# Fitting a minibinder to a radical SAM protein

The surface that this binder covers consists of a largely nonpolar helix face, a neighbouring β-strand and a patch around the C-terminal loop. It belongs to a bacterial radical SAM core domain-containing protein.

Target sequence: MLGAVLSKILEGIAMVHELGFWLEIVTLVIPGFNDSDEELRQIAKFLVSISPDIPWHVTAFHKDYKMTDPDNTPAETLMRAAQIGYDAGLHFVYTGNLPGMTGRYENTYCSGCGALLIERYGFAILQNRLRDGHCPDCGRAIPGVWKI

Starting minibinder, 84 residues: MSAAEFVVDRFAELLGLDDLVEPVPAPPPDSPHVEGRFEVFRYRFRISDDDGDDTDVDLDIVVSDRPRKAALIAVLVPVRRRRR

Backbone model:
């Protein structure tokens, strides 16, 4: 089934990370297809096995007027998925495509001390406390592609 | 060879997808971890299993001209319904 093909995609992700490219993973959460806790946990643990610093985005599915199957992704589903990511050990997890509906799960927190670094509301950055890619409170370098 | 082409070639090699990679324009990524100006190339893979179920996997390849490294944002869309 999809297991062997999925395994190859996961190998490619690991390879890209090993080659030193910046990597972020986006999972489109589709109700009734990939929204089970076990599937989400497997994705998160795979990412942690590569690096807990890989940002993981869990984003909402919105059906259009012609869709006959999956419903829109509820906010509580994305919040549950994001918490699964944190519980698995990921340092940076984000909900997407439901601006203002998922609270703390739009923000960036320091992987060292837990400080709020970037406060977001959908697309808007309300506050960004990073100093040259570092946490202003504990000095930890935060992974990213920062302006030179 | 650009960083994006290199990454695409490596994925195509792993997946055996010689002629299914087709870049399409995509909006810039919404990530707090990436600063600077970049272009996004979305590559969509169509993968079929033995049961005839298709899965689309989106691979966004972000190219930054500072510091000239590709940033990769992959979209894992594991479900493509077979039509009823």
């Amino acid at each position: 089934m999809l297991g062997a093909v999925l395994s190859k995609i996961l190998e490619g992700i690991a390879m890209v990370h090993e080659l030193g490219f910046w990597l972020e993973i986006v999972t489109l959460v589709i109700p009734g297809f990939n929204d089970s806790d076990e599937e989400l946990r497997q994705i998160a643990k795979f990412l942690v096995s590569i690096s807990p610093d890989i940002p993981w985005h869990v984003t909402a599915f919105h059906k259009d007027y012609k869709m006959t199957d999956p419903d829109n992704t509820p906010a509580e589903t994305l919040m549950r998925a994001a918490q699964i990511g944190y519980d698995a050990g990921l340092h940076f997890v984000y909900t997407g495509n439901l601006p203002g509906m998922t609270g703390r799960y739009e923000n960036t927190y320091c992987s060292g001390c837990g400080a709020l670094l970037i406060e977001r509301y959908g697309f808007a950055i309300l506050q960004n406390r990073l100093r040259d890619g570092h946490c202003p409170d504990c000095g930890r370098a935060i992974p990213g592609v920062w302006k030179i | 060879m650009s960083a994006a082409e290199f990454v695409v070639d490596r994925f195509a090699e792993l997946l055996g997808l010689d002629d299914l990679v087709e870049p399409v324009p995509a909006p810039p990524p919404d990530s707090p971890h990436v600063e600077g100006r970049f272009e996004v190339f979305r590559y969509r893979f169509r993968i079929s299993d033995d049961d005839g179920d298709d899965t689309d996997v989106d691979l966004d390849i972000v190219v930054s001209d500072r510091p000239r490294k590709a940033a990769l944002i992959a979209v894992l869309v594991p479900v493509r319904r077979r039509r009823r």

The binder's first helix lies against the target helix, its third strand follows the target strand, and its loop from Asp30 to Glu35 reaches the C-terminal patch. All structures and binding changes here are computed rather than measured. Each mutant is compared with the baseline, the best design so far, and its replacements are carried forward only if it improves on that design.

## 1. H33I/D49L

With H33I/D49L present, the binder's hold is predicted to loosen. Binder His33 originally nestles among target Trp22, Pro55, Phe92 and Tyr94, hydrogen-bonding to Tyr94 and the Pro143 backbone, while binder Asp49 touches target Met1. Isoleucine cannot make side-chain hydrogen bonds, a plausible cost, but the mutant cannot be placed reliably enough to tell.

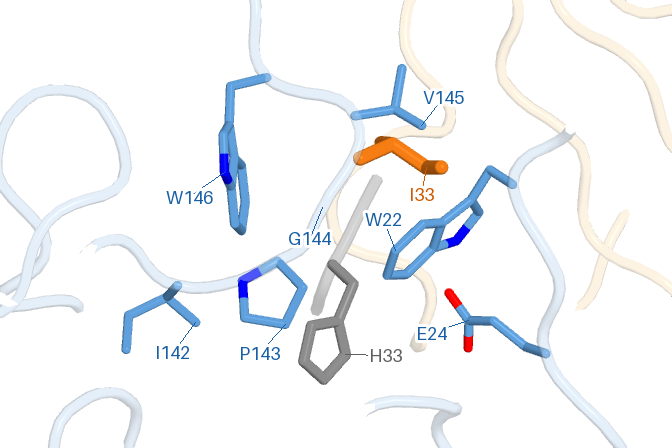
H33I overlaid on the earlier pose near target Trp22, Pro143 and Val145, with the old side chain gray, the new orange and target residues blue. The close-ups each come from a single predicted structure, whose polar contacts are dashed; the description keeps to bonds found in a majority of the models.

## 2. I47K/V57F

I47K/V57F registers essentially no predicted change from the baseline. Binder Ile47 and Val57 rest on target Val5 and Ile9, respectively, and neither successor keeps a consistent contact. These interactions appear dispensable at this stage.

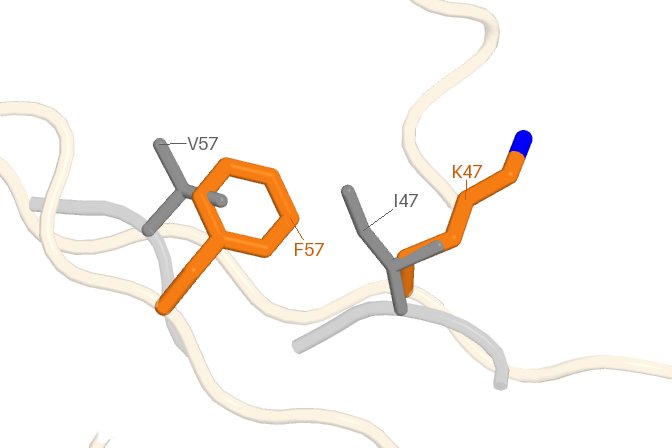
V57F and I47K, with the old binder overlaid on the new pose and no target residue near enough to draw.

## 3. K69R/A74I

For K69R/A74I, the computed change in binding is an increase. Binder Ala74 only grazes the target strand, whereas Ile74 reaches target Ile13 and pairs its backbone with Glu24 and Val26. Binder Arg69 merely brushes the C-terminal loop. A nonpolar, strand-favoring isoleucine is the likelier contributor, although it is not tested alone. Both replacements enter the baseline.

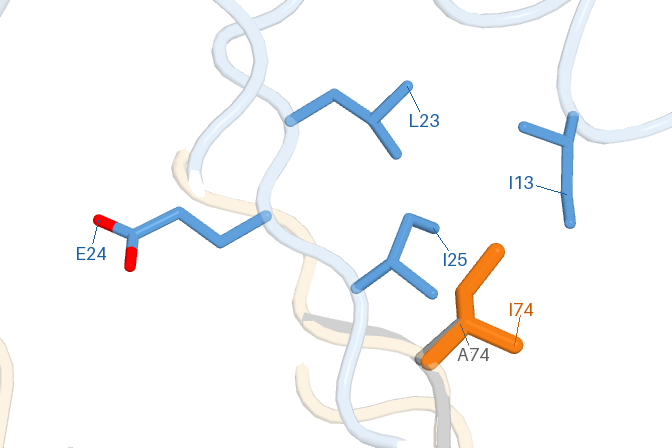
A74I beside target Ile13, Leu23, Glu24 and Ile25.

## 4. L72M/R80L

Given L72M/R80L, the modelled hold stays about the same. Binder Met72 retains leucine's contacts with target Val16 and Trp22 but loses Leu23 and the backbone bond to Glu24. Binder Leu80 gives up a faint touch on target Phe33. Neither replacement is kept.

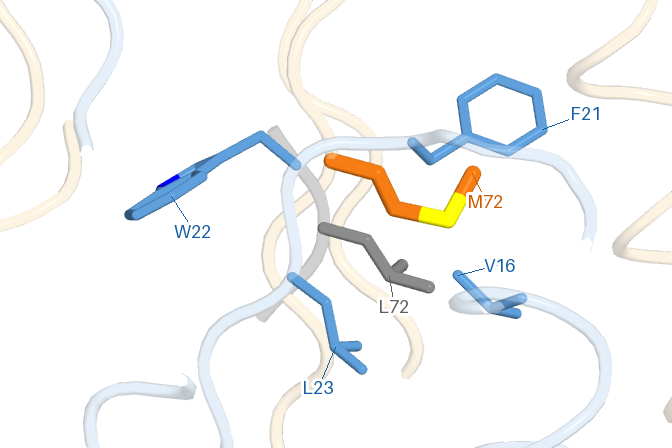
L72M near target Val16, Phe21, Trp22 and Leu23.

## 5. L15M/V57L

L15M/V57L comes out level with the baseline in the prediction. Binder Met15 lies against target Lys8 as leucine does, and binder position 57 still only skims target Ile9. These exchanges preserve nonpolar character, which may explain the tolerance.

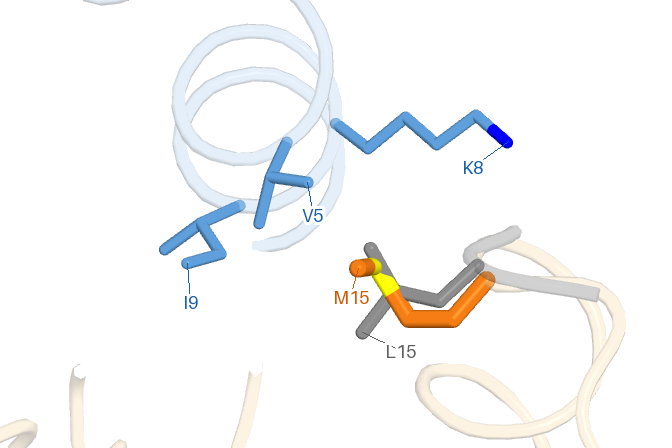
L15M near target Val5, Lys8 and Ile9.

## 6. T55L/P78K

The predicted effect of T55L/P78K is an increase in binding. Binder Leu55 gains a contact with target Val5 that threonine lacks, while binder Lys78 surrenders proline's contacts with target Ile30 and Phe33. Binder Val57 also takes over from Leu59 against target Ile9. Better nonpolar coverage of the helix may outweigh the losses, and the pair is carried forward.

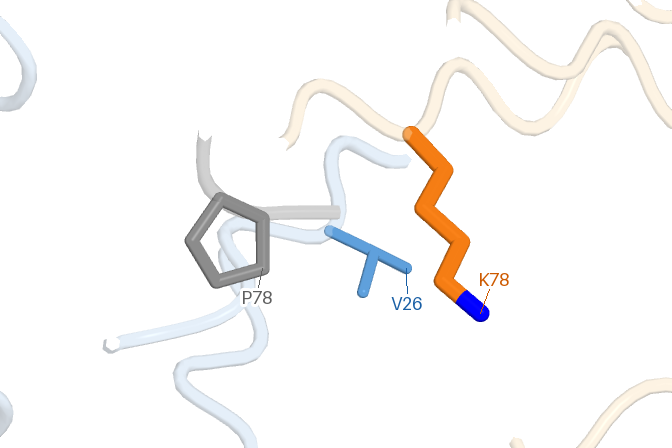
P78K near target Val26, with the old binder overlaid on the new pose.

## 7. F11M/V79A

When F11M/V79A is present, the hold is expected to weaken. Binder Phe11 covers target Gly12 and Val16, but Met11 keeps only Gly12, and binder Leu55 leaves target Val5. Binder Ala79 scarcely reaches target Phe33. A broad ring may better fill the hollow that glycine leaves on a helix.

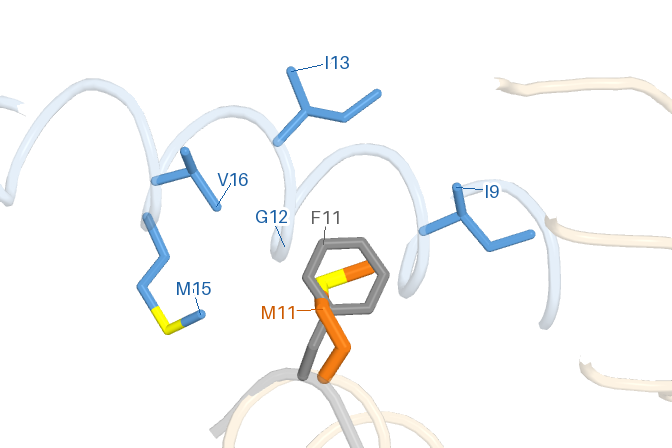
F11M facing target Ile9, Gly12, Ile13, Met15 and Val16.

## 8. L15K/R80V

L15K/R80V marks a predicted regression from the baseline. Binder position 15 still meets target Lys8, and binder position 80 has no lasting contact before or after. Placing a positive charge beside another lysine is a possible cause.

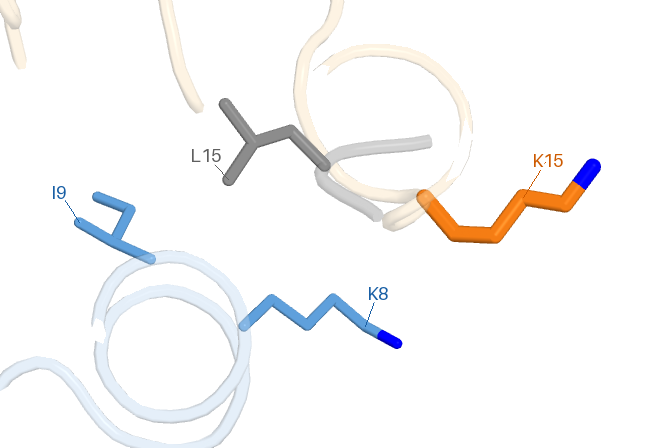
L15K beside target Lys8 and Ile9.

## 9. L55I/L76I

Computed binding increases with L55I/L76I. Binder Ile55 preserves the contact with target Val5, and binder Ile76 begins to brush target Glu24 and Val26. Such small differences explain little, though β-branched side chains may steady the strands in which both sit. This mutant becomes the baseline.

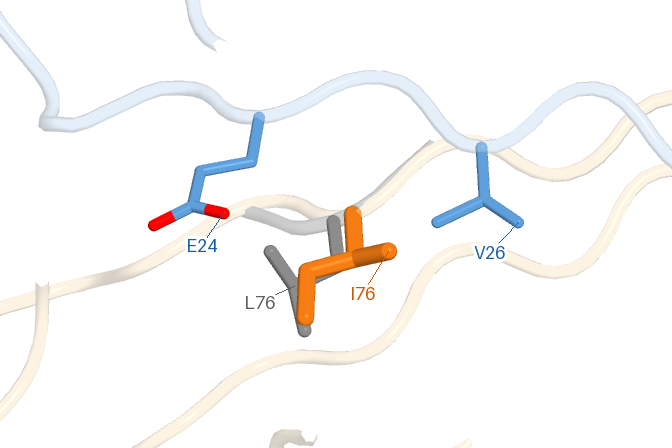
L76I beside target Glu24 and Val26.

## 10. R66H/L72M/R83D

With R66H/L72M/R83D in place, the predicted hold remains much as it is. None of the original residues has a stable contact in this baseline. Binder His66 now meets target Ile148, binder Met72 grazes target Trp22, and binder Asp83 stays free. The added contacts bring no evident benefit, and the set is dropped.

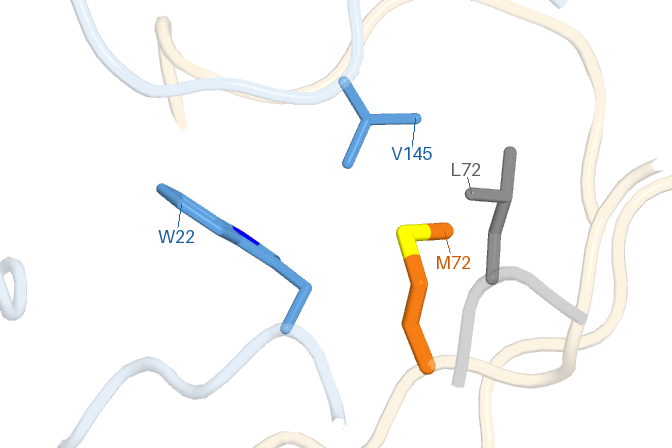
L72M near target Trp22 and Val145, with the old binder overlaid on the new pose.

## 11. L15N/V34T

L15N/V34T is modelled as a large step back from the baseline. Binder Asn15 still touches target Lys8 and adds hydrogen bonds to the Lys8 and Ile9 backbone, while binder Thr34 keeps valine's partners, target Trp22 and Val145. However, the binder shifts, and its Ile55 and Val57 leave the target helix. New hydrogen bonds apparently do not repay the lost nonpolar packing.

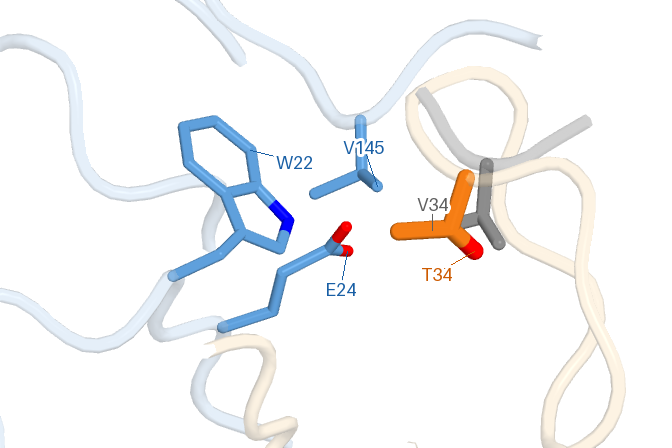
V34T near target Trp22, Glu24 and Val145.

## 12. R10Y/S31N

For R10Y/S31N, the computed change is a steep decrease in binding. Binder Ser31 hydrogen-bonds to target Glu24, which Asn31 hardly touches. Binder Tyr10 keeps target Met15 and adds Gly12, but binder Leu15 loses target Lys8. Either the missing bond or a helix disturbed by the bulky ring could be responsible.

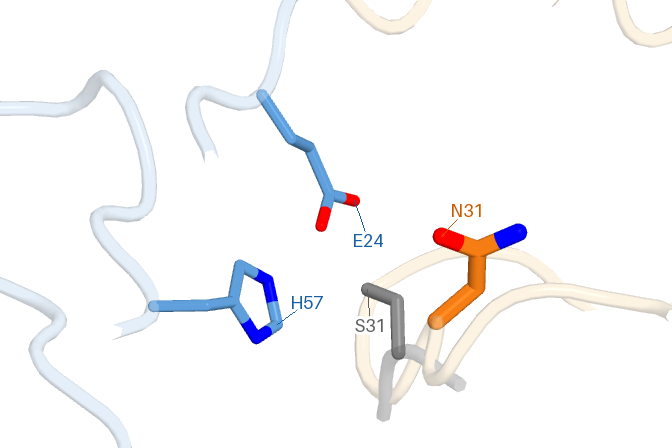
S31N near target Glu24 and His57.

## 13. V7A/A70P

Provided V7A/A70P is present, the hold is predicted to tighten. Binder Ala7 rests on target Phe21 as valine does, binder Ala3 loses that ring, and binder position 70 remains unengaged. The contacts do not explain the gain, though proline might usefully stiffen its loop. Both replacements are retained.

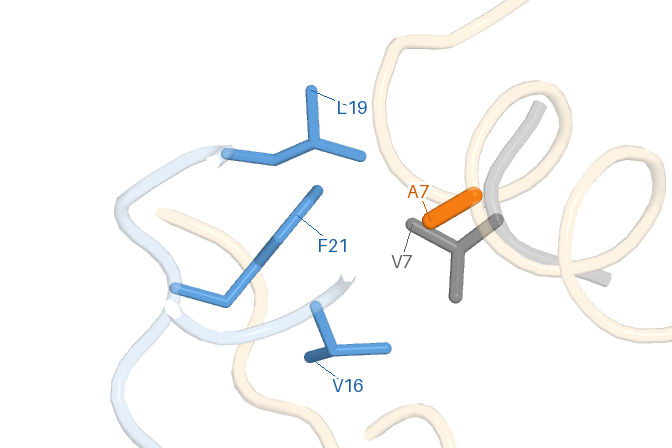
V7A beside target Val16, Leu19 and Phe21.

## 14. E35M/I73A

E35M/I73A falls below the baseline in predicted binding. Binder Met35 keeps target Val145 and Trp146 but loses glutamate's packing and hydrogen bond with Lys147. Binder Ala73 keeps target Phe21 but loses Val16 and the backbone bond to Trp22. Removing an acid near lysine and trimming a strand residue could each contribute.

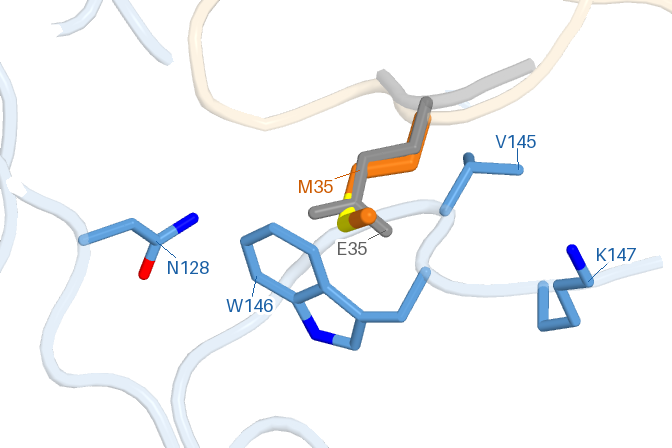
E35M near target Asn128, Val145, Trp146 and Lys147.

## 15. L15E/V75A

Modelled binding decreases sharply with L15E/V75A. Binder Leu15 covers target Lys8 and Ile9, whereas Glu15 only skims Lys8, despite their opposite charges. Binder Ala75 loses valine's packing against target Ile13 and Ile25 and its backbone pairing with Glu24 and Val26. Lost nonpolar bulk at either site may be the cause.

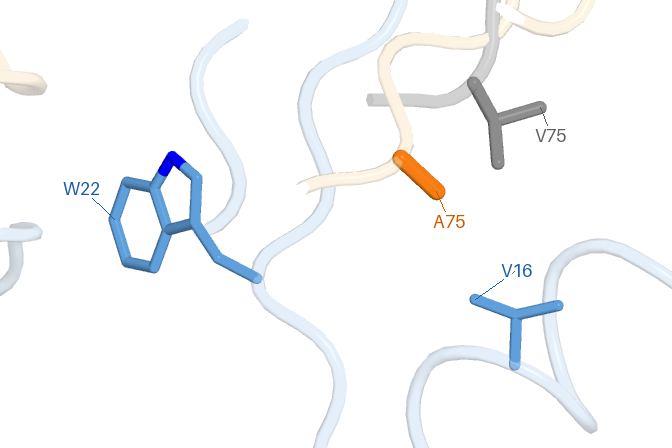
V75A near target Val16 and Trp22, with the old binder overlaid on the new pose.

## 16. A7V/I76P/K78D

Once A7V/I76P/K78D is introduced, the hold is expected to loosen greatly. Binder Val7 still meets target Phe21, but binder positions 76 and 78 lose target Val26 and Leu28, respectively, and several contacts with the target helix disappear. Proline lacks the amide hydrogen used in strand pairing, making it a reasonable but unproven suspect.

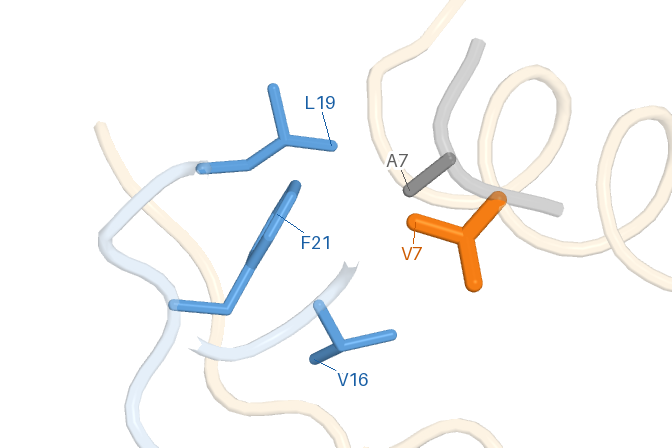
A7V beside target Val16, Leu19 and Phe21.

## 17. R10K/S48T/V79T

R10K/S48T/V79T shows no clear computed change from the baseline. Binder Lys10 preserves the contact with target Met15, binder Thr48 brushes target Val5 as serine does, and binder position 79 trades target Ile30 for Leu28. Broadly similar shapes probably account for the tolerance.

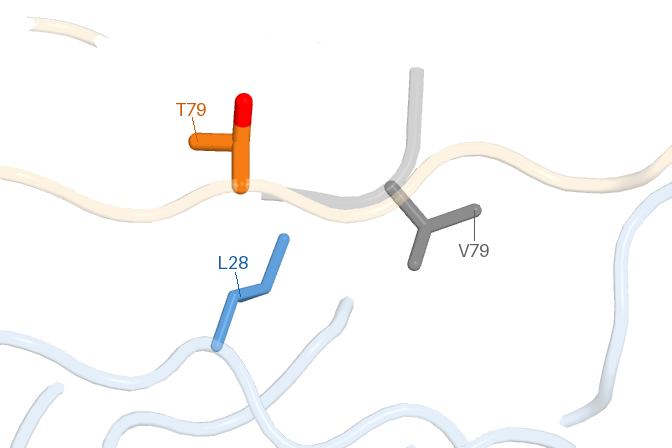
V79T near target Leu28, with the old binder overlaid on the new pose.

## 18. D58L/A71V/L72M

The predicted change for D58L/A71V/L72M is an increase in binding. Binder Val71 settles against target Trp22, where alanine only grazes Phe21. Binder position 72 moves from target Trp22 and Val145 to Val16 and Phe21, pairing its backbone with Trp22 and Glu24. Binder Arg69 gains hydrogen bonds to the target's Gly20 and Phe21 backbone, while binder position 58 stays off the interface.

L72M also appears in mutants 4 and 10 without benefit, so the gain may depend on its companions or on the altered baseline. All three replacements are kept.

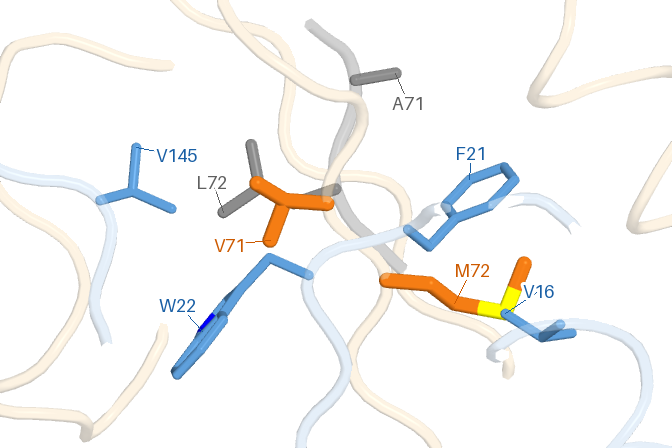
L72M and A71V near target Val16, Phe21, Trp22 and Val145.

## 19. R68L/R80W

With R68L/R80W present, the modelled hold is about unchanged. Binder Leu68 touches target Val145 more lightly than arginine does, and binder Trp80 takes over arginine's contact with target Phe33. Neither charge appears essential, and the baseline stands.

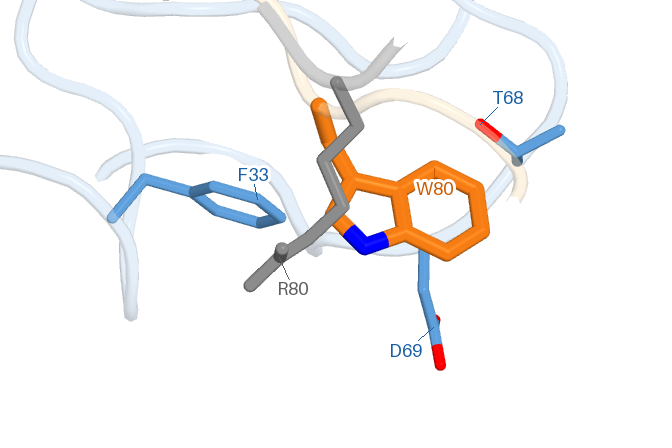
R80W near target Phe33, Thr68 and Asp69.

## What the target favors

The best design is mutant 18, predicted to bind far better than the start. It carries V7A/T55I/D58L/K69R/A70P/A71V/L72M/A74I/L76I/P78K.

Final sequence: MSAAEFAVDRFAELLGLDDLVEPVPAPPPDSPHVEGRFEVFRYRFRISDDDGDDIDVLLDIVVSDRPRRPVMIIVIVKVRRRRR

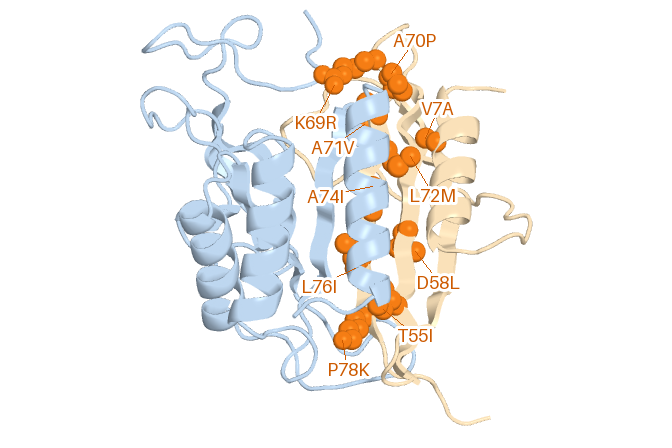
The final complex, with the target pale blue, the binder pale orange and side chains that differ from the start as orange spheres.

Because every mutant combines replacements, preferences at single positions remain inferences. The predictions favor a binder strand whose backbone pairs with target Trp22 through Leu28. Binder Met72, Ile74 and Ile76 supply much of that pairing while reaching target Val16, Ile13 and Ile9, respectively. Nonpolar, mostly β-branched residues suit this strand. Alanine at binder position 73 or 75 and proline at 76 accompany losses, although proline fits at 70 in the preceding loop.

Against the target helix, the predictions favor an aromatic ring at binder position 11 and aliphatic residues at 15 and 55. Binder position 15 tolerates methionine, but mutants with lysine, asparagine or glutamate there all fare worse. Alanine suffices at binder position 7, and arginine or lysine is a safer choice than tyrosine at 10.

In the binder loop, the predictions favor preserving specific polar partners: Ser31 with target Glu24, His33 with target Tyr94 and Pro143, and Glu35 with target Lys147. The salt bridge from binder Asp30 to target Arg120 is also present in the final design, though untested. Overall, the favored binder keeps this polar loop intact and covers the target's helix and strand with nonpolar side chains over a well-paired backbone.